The target is a plasmid stabilization protein from Paracoccaceae.

Target sequence: MTAVVVSPAAEADLGAIIDHYLVAAGIEVAAGFMTAWDRCMAHLEDFPASGSPRLAEPLDLSELRVWPVKGFPQLALYTESESAVILLRVLHSARDLPFALRD

Starting binder sequence: SRFKYLINHMDYDSPKDWEIFLDALAVSMRKADSAEALVEEVASEFPPEVVDKFYEELDKHLQ

Backbone model:
């Protein structure tokens, strides 16, 4: 069984996203995001190599993979080690990705 | 726990907010190593005067 390890940066990202949805949309949407996130983690636990590698080269982060949070604009950015998925960030696909691609 | 964000926002007099919260908690309970430990952690995140209400609502939800 592949463990999923959530980095401190990804934990902070998740908290900020939940707070954002609470303020902008209310508890139903925020709880929906939490459920979708749990499903994203379960998917990566079962299929760690399923994420897209296409951002690895432009970001110069070998082995970077990206998997979407279904129903939400957020993406899980992660790497795979020998026995674990290491979640590095959880970022908005349109808003945060351009900043992640910059110097 | 990440439930603290919902706890700090929800309306404790709203049956709808309780249903939303407990539906999300139930998903996490099914995946937890110990549902009991998760429930105890979540209970500790409520204001003390709300803890009895939390257990009452949880019991109703699990029936």
């Amino acid at each position: 069984m592949t463990a999923v390890v959530v980095s401190p940066a990804a934990e902070a990202d998740l908290g900020a996203i939940i707070d954002h949805y609470l303020v902008a949309a209310g508890i139903e949407v925020a709880a929906g995001f939490m459920t979708a996130w749990d499903r994203c983690m379960a998917h990566l636990e079962d299929f760690p190599a399923s994420g897209s590698p296409r951002l690895a080269e432009p970001l110069d982060l070998s082995e970077l993979r990206v998997w979407p949070v279904k129903g939400f604009p957020q993406l899980a950015l992660y790497t795979e080690s020998e026995s674990a998925v290491i979640l590095l960030r959880v970022l908005h696909s349109a808003r945060d990705l351009p900043f992640a691609l910059r110097d | 726990s990440r439930f603290k964000y919902l706890i700090n926002h929800m309306d404790y007099d709203s049956p709808k907010d309780w249903e939303i919260f407990l539906d999300a908690l139930a998903v996490s309970m099914r995946k937890a190593d110990s549902a009991e430990a998760l429930v105890e952690e979540v209970a500790s995140e409520f204001p003390p005067e709300v803890v009895d209400k939390f257990y009452e609502e949880l019991d109703k939800h699990l029936q």

Nothing here was tested at the bench: all structures and effects on binding are a model's predictions.

## Candidate 1

Problem: Does changing binder histidine 9 to tyrosine cost any predicted binding?

Solution: No, it gains predicted binding. In the binder's first helix, His9 rests against target Leu22. Tyr9 also reaches target Ile27, as does binder Asp17. The larger ring probably covers this hydrophobic patch better. This candidate becomes the parent, the best design so far, on which further substitutions are made.

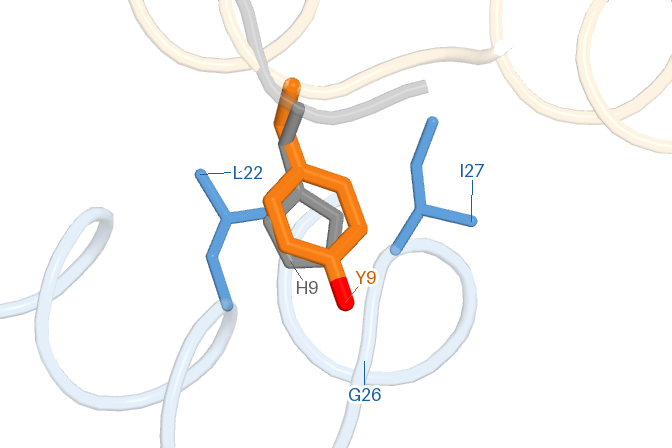
Histidine 9 to tyrosine, with the old side chain gray, the new one orange, and target Leu22, Gly26 and Ile27 blue. Only one of the repeated predictions is pictured each time, with dashes for its possible hydrogen bonds; only those that persist from model to model count as bonds in the text.

## Candidate 2

Problem: If binder arginine 2 to proline were the only difference from the parent, would predicted binding remain the same?

Solution: No, it would fall sharply. Arg2, early in the first helix, forms a salt bridge with target Glu11 and lies against Leu14 and Ile18. Pro2 touches only target Met34, and binder Asp17 leaves target Ile27. The lost contacts and proline's rigid backbone may both contribute.

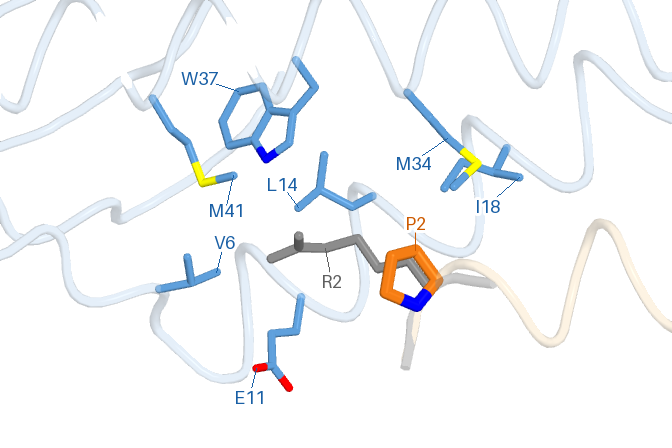
Arginine 2 to proline, with target residues including Glu11, Leu14, Ile18 and Met34.

## Candidate 3

Problem: Is binder arginine 2 to valine, with methionine 10 to asparagine, predicted to improve on the parent?

Solution: No, it is a large step backward, with no reliable placement on the target. Valine cannot form Arg2's salt bridge, while asparagine puts a polar group in the loop where Met10 grazes target Ile27. Either could be responsible.

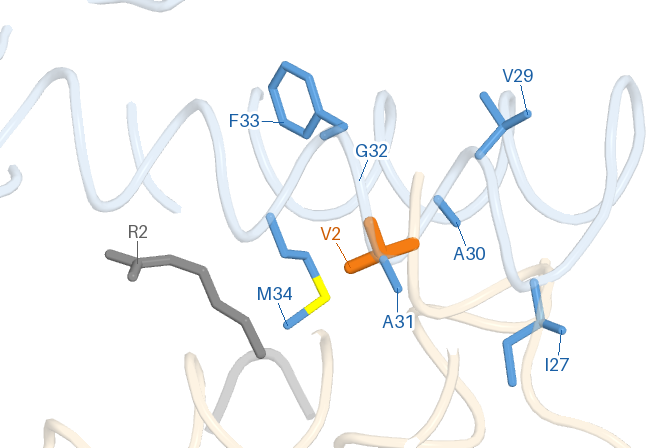
Arginine 2 to valine, overlaid on the parent's pose, with target residues including Ile27, Ala31 and Met34.

## Candidate 4

Problem: Does binder alanine 24 to glutamine cost anything in modelled binding?

Solution: No cost; modelled binding roughly holds. Ala24, in the second helix, only brushes target Ala31 and Thr35. Gln24 hydrogen-bonds to Thr35 and the Ala31 backbone, and packs against Ala31 and Met34. Binder Tyr9 gains target Gly26, while binder Arg2 trades target Glu11, Leu14 and Ile18 for Met34 and a salt bridge with Asp38. Gains and losses may cancel, and the parent stays.

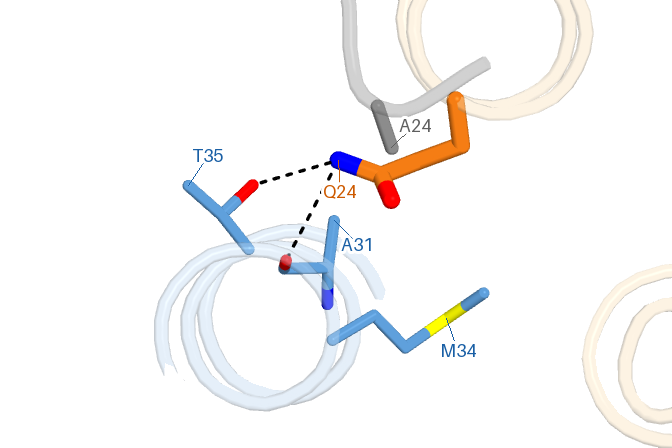
Alanine 24 to glutamine, with target Ala31, Met34 and Thr35.

## Candidate 5

Problem: With binder serine 28 to arginine as the only change, would predicted binding stay the same?

Solution: No, it would decrease. Ser28, in the second helix, hydrogen-bonds to target Asp38. Despite its opposite charge, Arg28 hardly meets that aspartate, and binder Lys31 loses its contact with target Ala42. A short hydrogen-bond donor seems to fit better here.

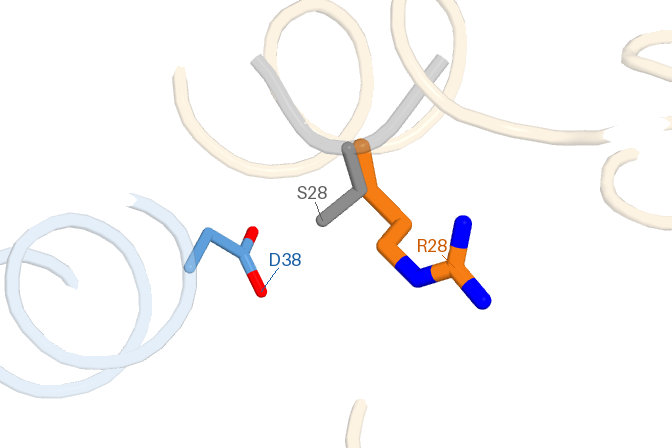
Serine 28 to arginine, with target Asp38.

## Candidate 6

Problem: Is binder arginine 2 to glutamine, with tyrosine 5 to threonine, a predicted improvement?

Solution: No, it is far worse, and its bound position is uncertain. Glutamine lacks the charge that pairs with target Glu11. Threonine lacks the ring with which Tyr5, in the first helix, covers target Gly15, Ile18 and Asp19. The two effects cannot be separated.

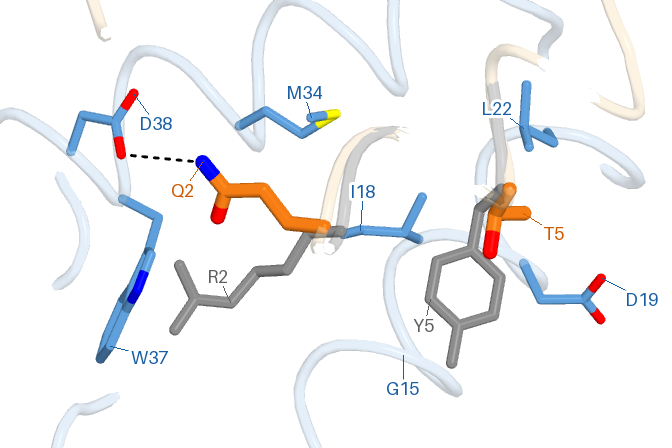
Arginine 2 to glutamine and tyrosine 5 to threonine, with target residues including Gly15, Ile18 and Asp19.

## Candidate 7

Problem: Does binder lysine 31 to tryptophan cost any predicted binding?

Solution: No, it brings a large predicted gain. Both side chains extend from the second helix to target Ala42, so the contacts alone do not explain the difference. A broad, rigid ring may bury the alanine's methyl group better than a flexible, charged chain does. This candidate becomes the parent.

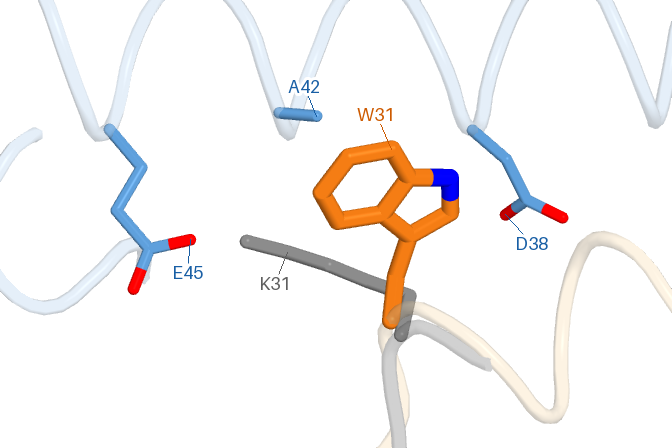
Lysine 31 to tryptophan, with target Asp38, Ala42 and Glu45.

## Candidate 8

Problem: If only binder phenylalanine 3 to alanine were changed, would computed binding remain the same?

Solution: No, it would drop steeply. Phe3, in the first helix, sits against target Met34, and with Ala3 the model finds no convincing complex. Aromatic rings pack well against methionine, and a methyl group probably cannot fill the same space.

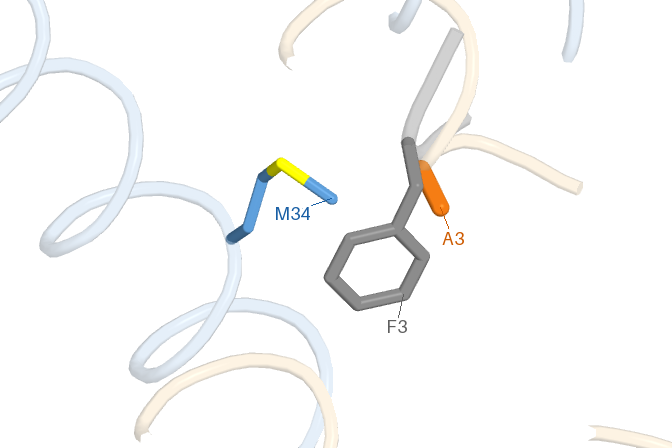
Phenylalanine 3 to alanine, with target Met34.

## Candidate 9

Problem: Is binder aspartate 59 to glutamate expected to improve on the parent?

Solution: No, it is a step backward. Neither residue, in the fourth helix, makes lasting contact with the target, and the charge is unchanged. The contacts leave this result unexplained.

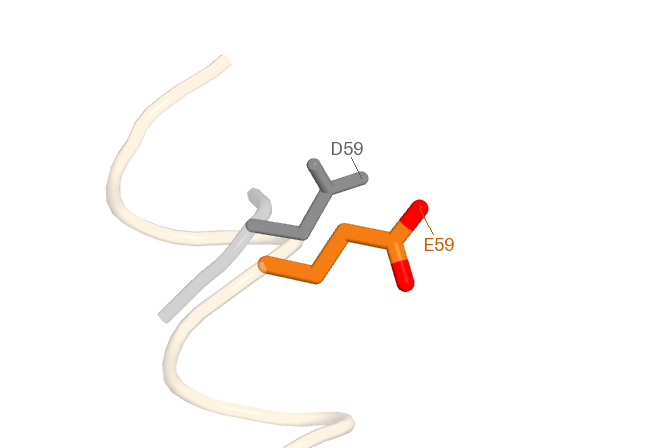
Aspartate 59 to glutamate, with no target residue near enough to draw.

## Candidate 10

Problem: Does binder arginine 2 to asparagine, with lysine 16 to arginine, cost any predicted binding?

Solution: Yes, much predicted binding is lost. Asn2 keeps target Ile18 but gives up Leu14 and the Glu11 salt bridge. In the second helix, Arg16 forms a salt bridge with target Glu28, where Lys16 had no steady partner, and binder Tyr5 gains target Asp19. A new salt bridge is no guarantee of improvement, though neither substitution can be blamed alone.

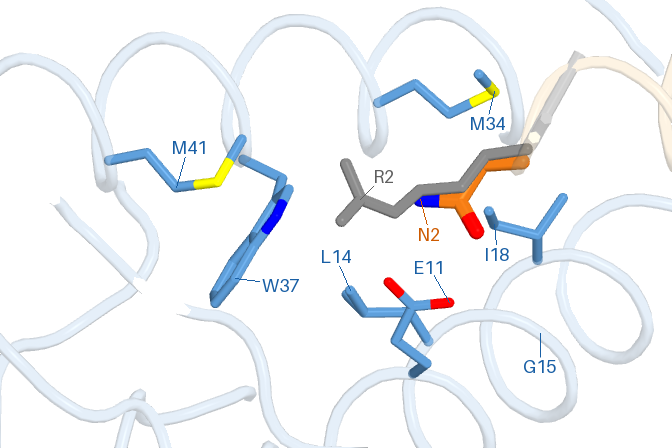
Arginine 2 to asparagine, with target residues including Glu11, Leu14 and Ile18.

## Candidate 11

Problem: If binder methionine 29 to glutamate were the sole difference, would predicted binding be unchanged?

Solution: No, it would decrease greatly, leaving no dependable pose. Met29, in the second helix, has no steady target contact, so no lost contact accounts for this. It may support the binder's own fold, or the added negative charge may be unwelcome near target Asp38.

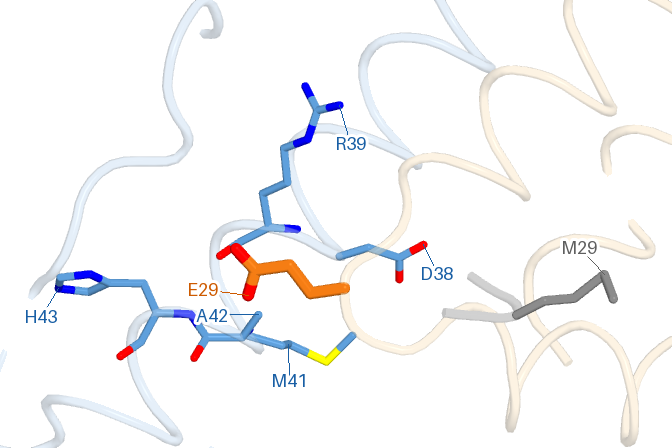
Methionine 29 to glutamate, overlaid on the parent's pose, with target residues including Asp38, Arg39 and Ala42.

## Candidate 12

Problem: Is binder methionine 10 to valine predicted to be an improvement?

Solution: No, it is a major setback, and the binder cannot be placed with confidence. Met10's light touch on target Ile27 hardly explains so much. Its long side chain may hold the binder's loop in shape, which would also fit the result of candidate 3.

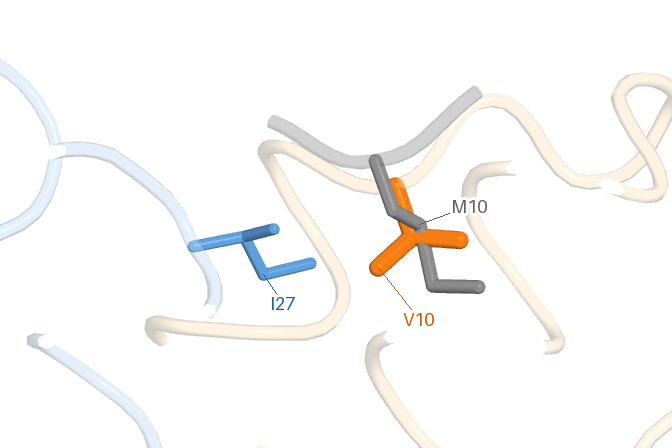
Methionine 10 to valine, with target Ile27.

## Candidate 13

Problem: Does binder leucine 6 to glutamate cost anything in modelled binding?

Solution: Yes, the modelled loss is large, with no trustworthy bound arrangement. From the first helix, Leu6 nestles among target Leu22, Ile27, Ala31 and Met34. Glutamate would bury a charge among these nonpolar side chains, which is the likely penalty.

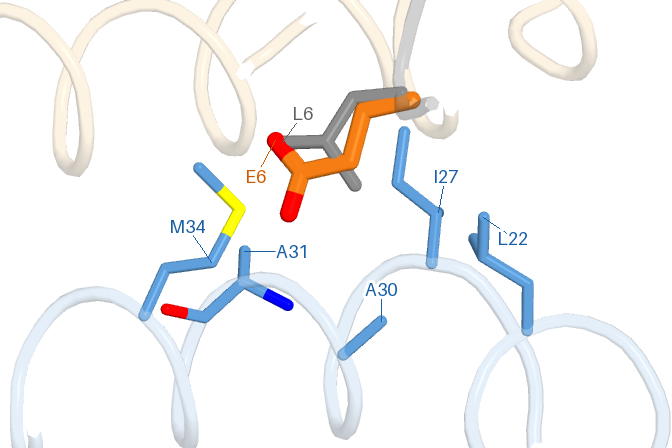
Leucine 6 to glutamate, overlaid on the parent's pose, with target Leu22, Ile27, Ala30, Ala31 and Met34.

## Candidate 14

Problem: With only binder isoleucine 20 to tryptophan, would predicted binding remain the same?

Solution: No, it would decrease. Both residues reach from the second helix to target Ile27 and Glu28, and binder Ala24 even gains contact with target Ala31. The contacts do not account for the decline; the bulky ring may simply fit less comfortably.

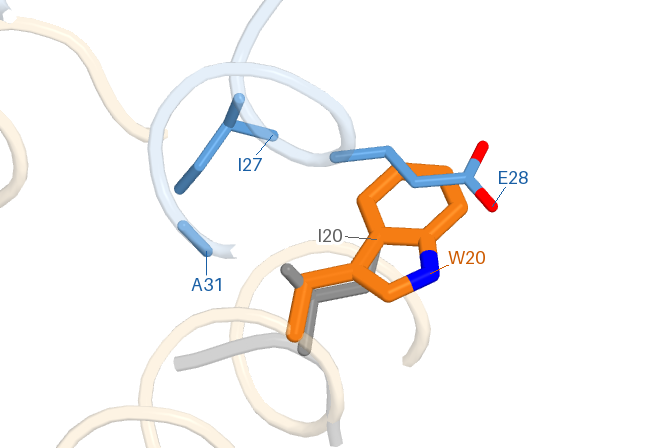
Isoleucine 20 to tryptophan, with target Ile27, Glu28 and Ala31.

## Candidate 15

Problem: Is binder arginine 2 to asparagine, with tryptophan 31 to tyrosine, predicted to improve on the parent?

Solution: Yes, it is an improvement, and both substitutions pass into the new parent. Where Trp31 meets only target Ala42, Tyr31 also lies against Asp38 and Arg39. Asn2 again retains target Ile18 while losing Glu11 and Leu14, and binder Tyr5 gains target Asp19.

Tyrosine's wider coverage may help, but neither substitution is tested alone. Asn2 also appears in the much poorer candidate 10, so its value remains unclear. The Glu11 salt bridge is evidently dispensable in this combination.

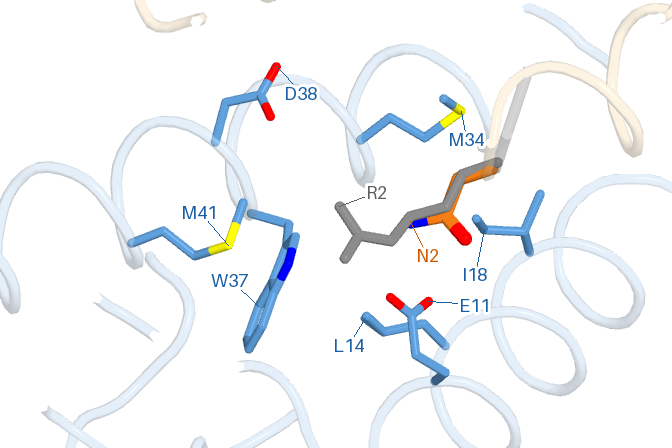
Arginine 2 to asparagine, with target residues including Glu11, Leu14 and Ile18.

## Candidate 16

Problem: Does binder serine 28 to aspartate cost any predicted binding?

Solution: Yes, a great deal. The hydrogen bond to target Asp38 gives way to two negative charges close together, and binder Tyr31 loses target Arg39. Repulsion probably adds to the loss of the bond, which would explain why aspartate costs more than arginine did here.

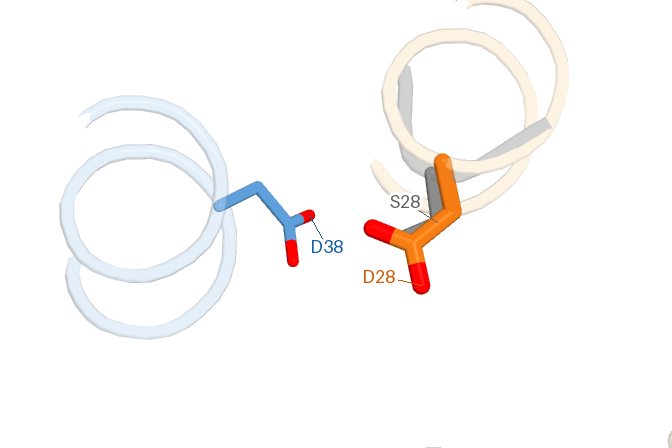
Serine 28 to aspartate, with target Asp38.

## Candidate 17

Problem: If binder tyrosine 5 to proline and tyrosine 31 to arginine were the only differences, would predicted binding remain the same?

Solution: No, it would fall heavily, and no credible pose emerges. Proline removes the ring over target Gly15, Ile18 and Asp19 and may distort the first helix. Arginine removes the ring over target Asp38, Arg39 and Ala42 and could repel Arg39. Either or both may matter.

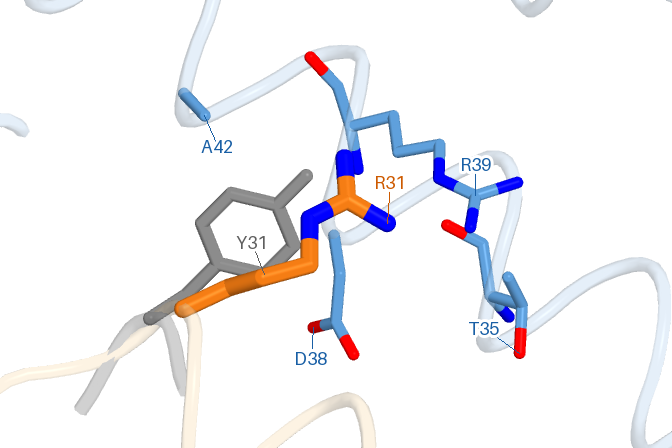
Tyrosine 31 to arginine, overlaid on the parent's pose, with target Thr35, Asp38, Arg39 and Ala42.

## The resulting design

Candidate 15 is the best overall, with a confidently modelled interface and far better predicted binding than the start. It carries arginine 2 to asparagine, histidine 9 to tyrosine and lysine 31 to tyrosine.

Final binder sequence: SNFKYLINYMDYDSPKDWEIFLDALAVSMRYADSAEALVEEVASEFPPEVVDKFYEELDKHLQ

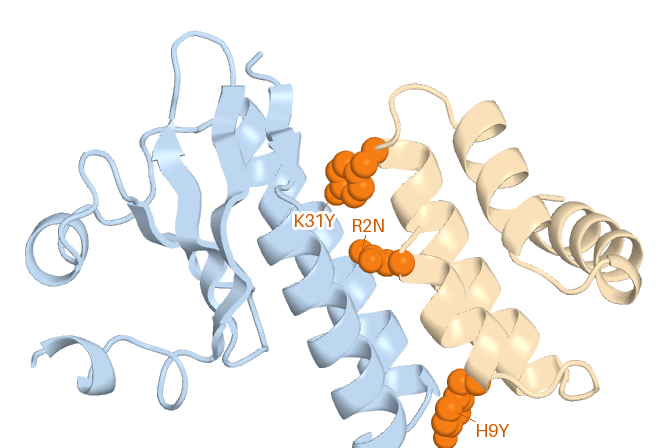
The whole final complex, with the target pale blue, the binder pale orange and the side chains that differ from the start as orange spheres.

## What the target wants

The predictions favor hydrophobic and aromatic side chains on the binder's first helix: Phe3 against target Met34, Leu6 among target Leu22, Ala31 and Met34, and Tyr9 over target Leu22 and Ile27. Binder Tyr5 covers target Gly15, Ile18 and Asp19, although its importance is never tested alone. Position 2 can do without a salt bridge, at least as asparagine alongside Tyr31.

On the binder's second helix, they favor the moderately sized Ile20 against target Ile27 and Glu28, the small hydrogen-bond donor Ser28 facing target Asp38, and an aromatic ring at position 31 over target Ala42. Binder Val27 also rests on target Thr35 but is never varied.

They disfavor proline at binder position 2, alanine at 3, a buried negative charge at 6, tryptophan at 20, and either charge at 28. They also favor keeping binder Met10, Met29 and Asp59, since the substitutions tried there lower predicted binding even though these residues have little or no contact with the target.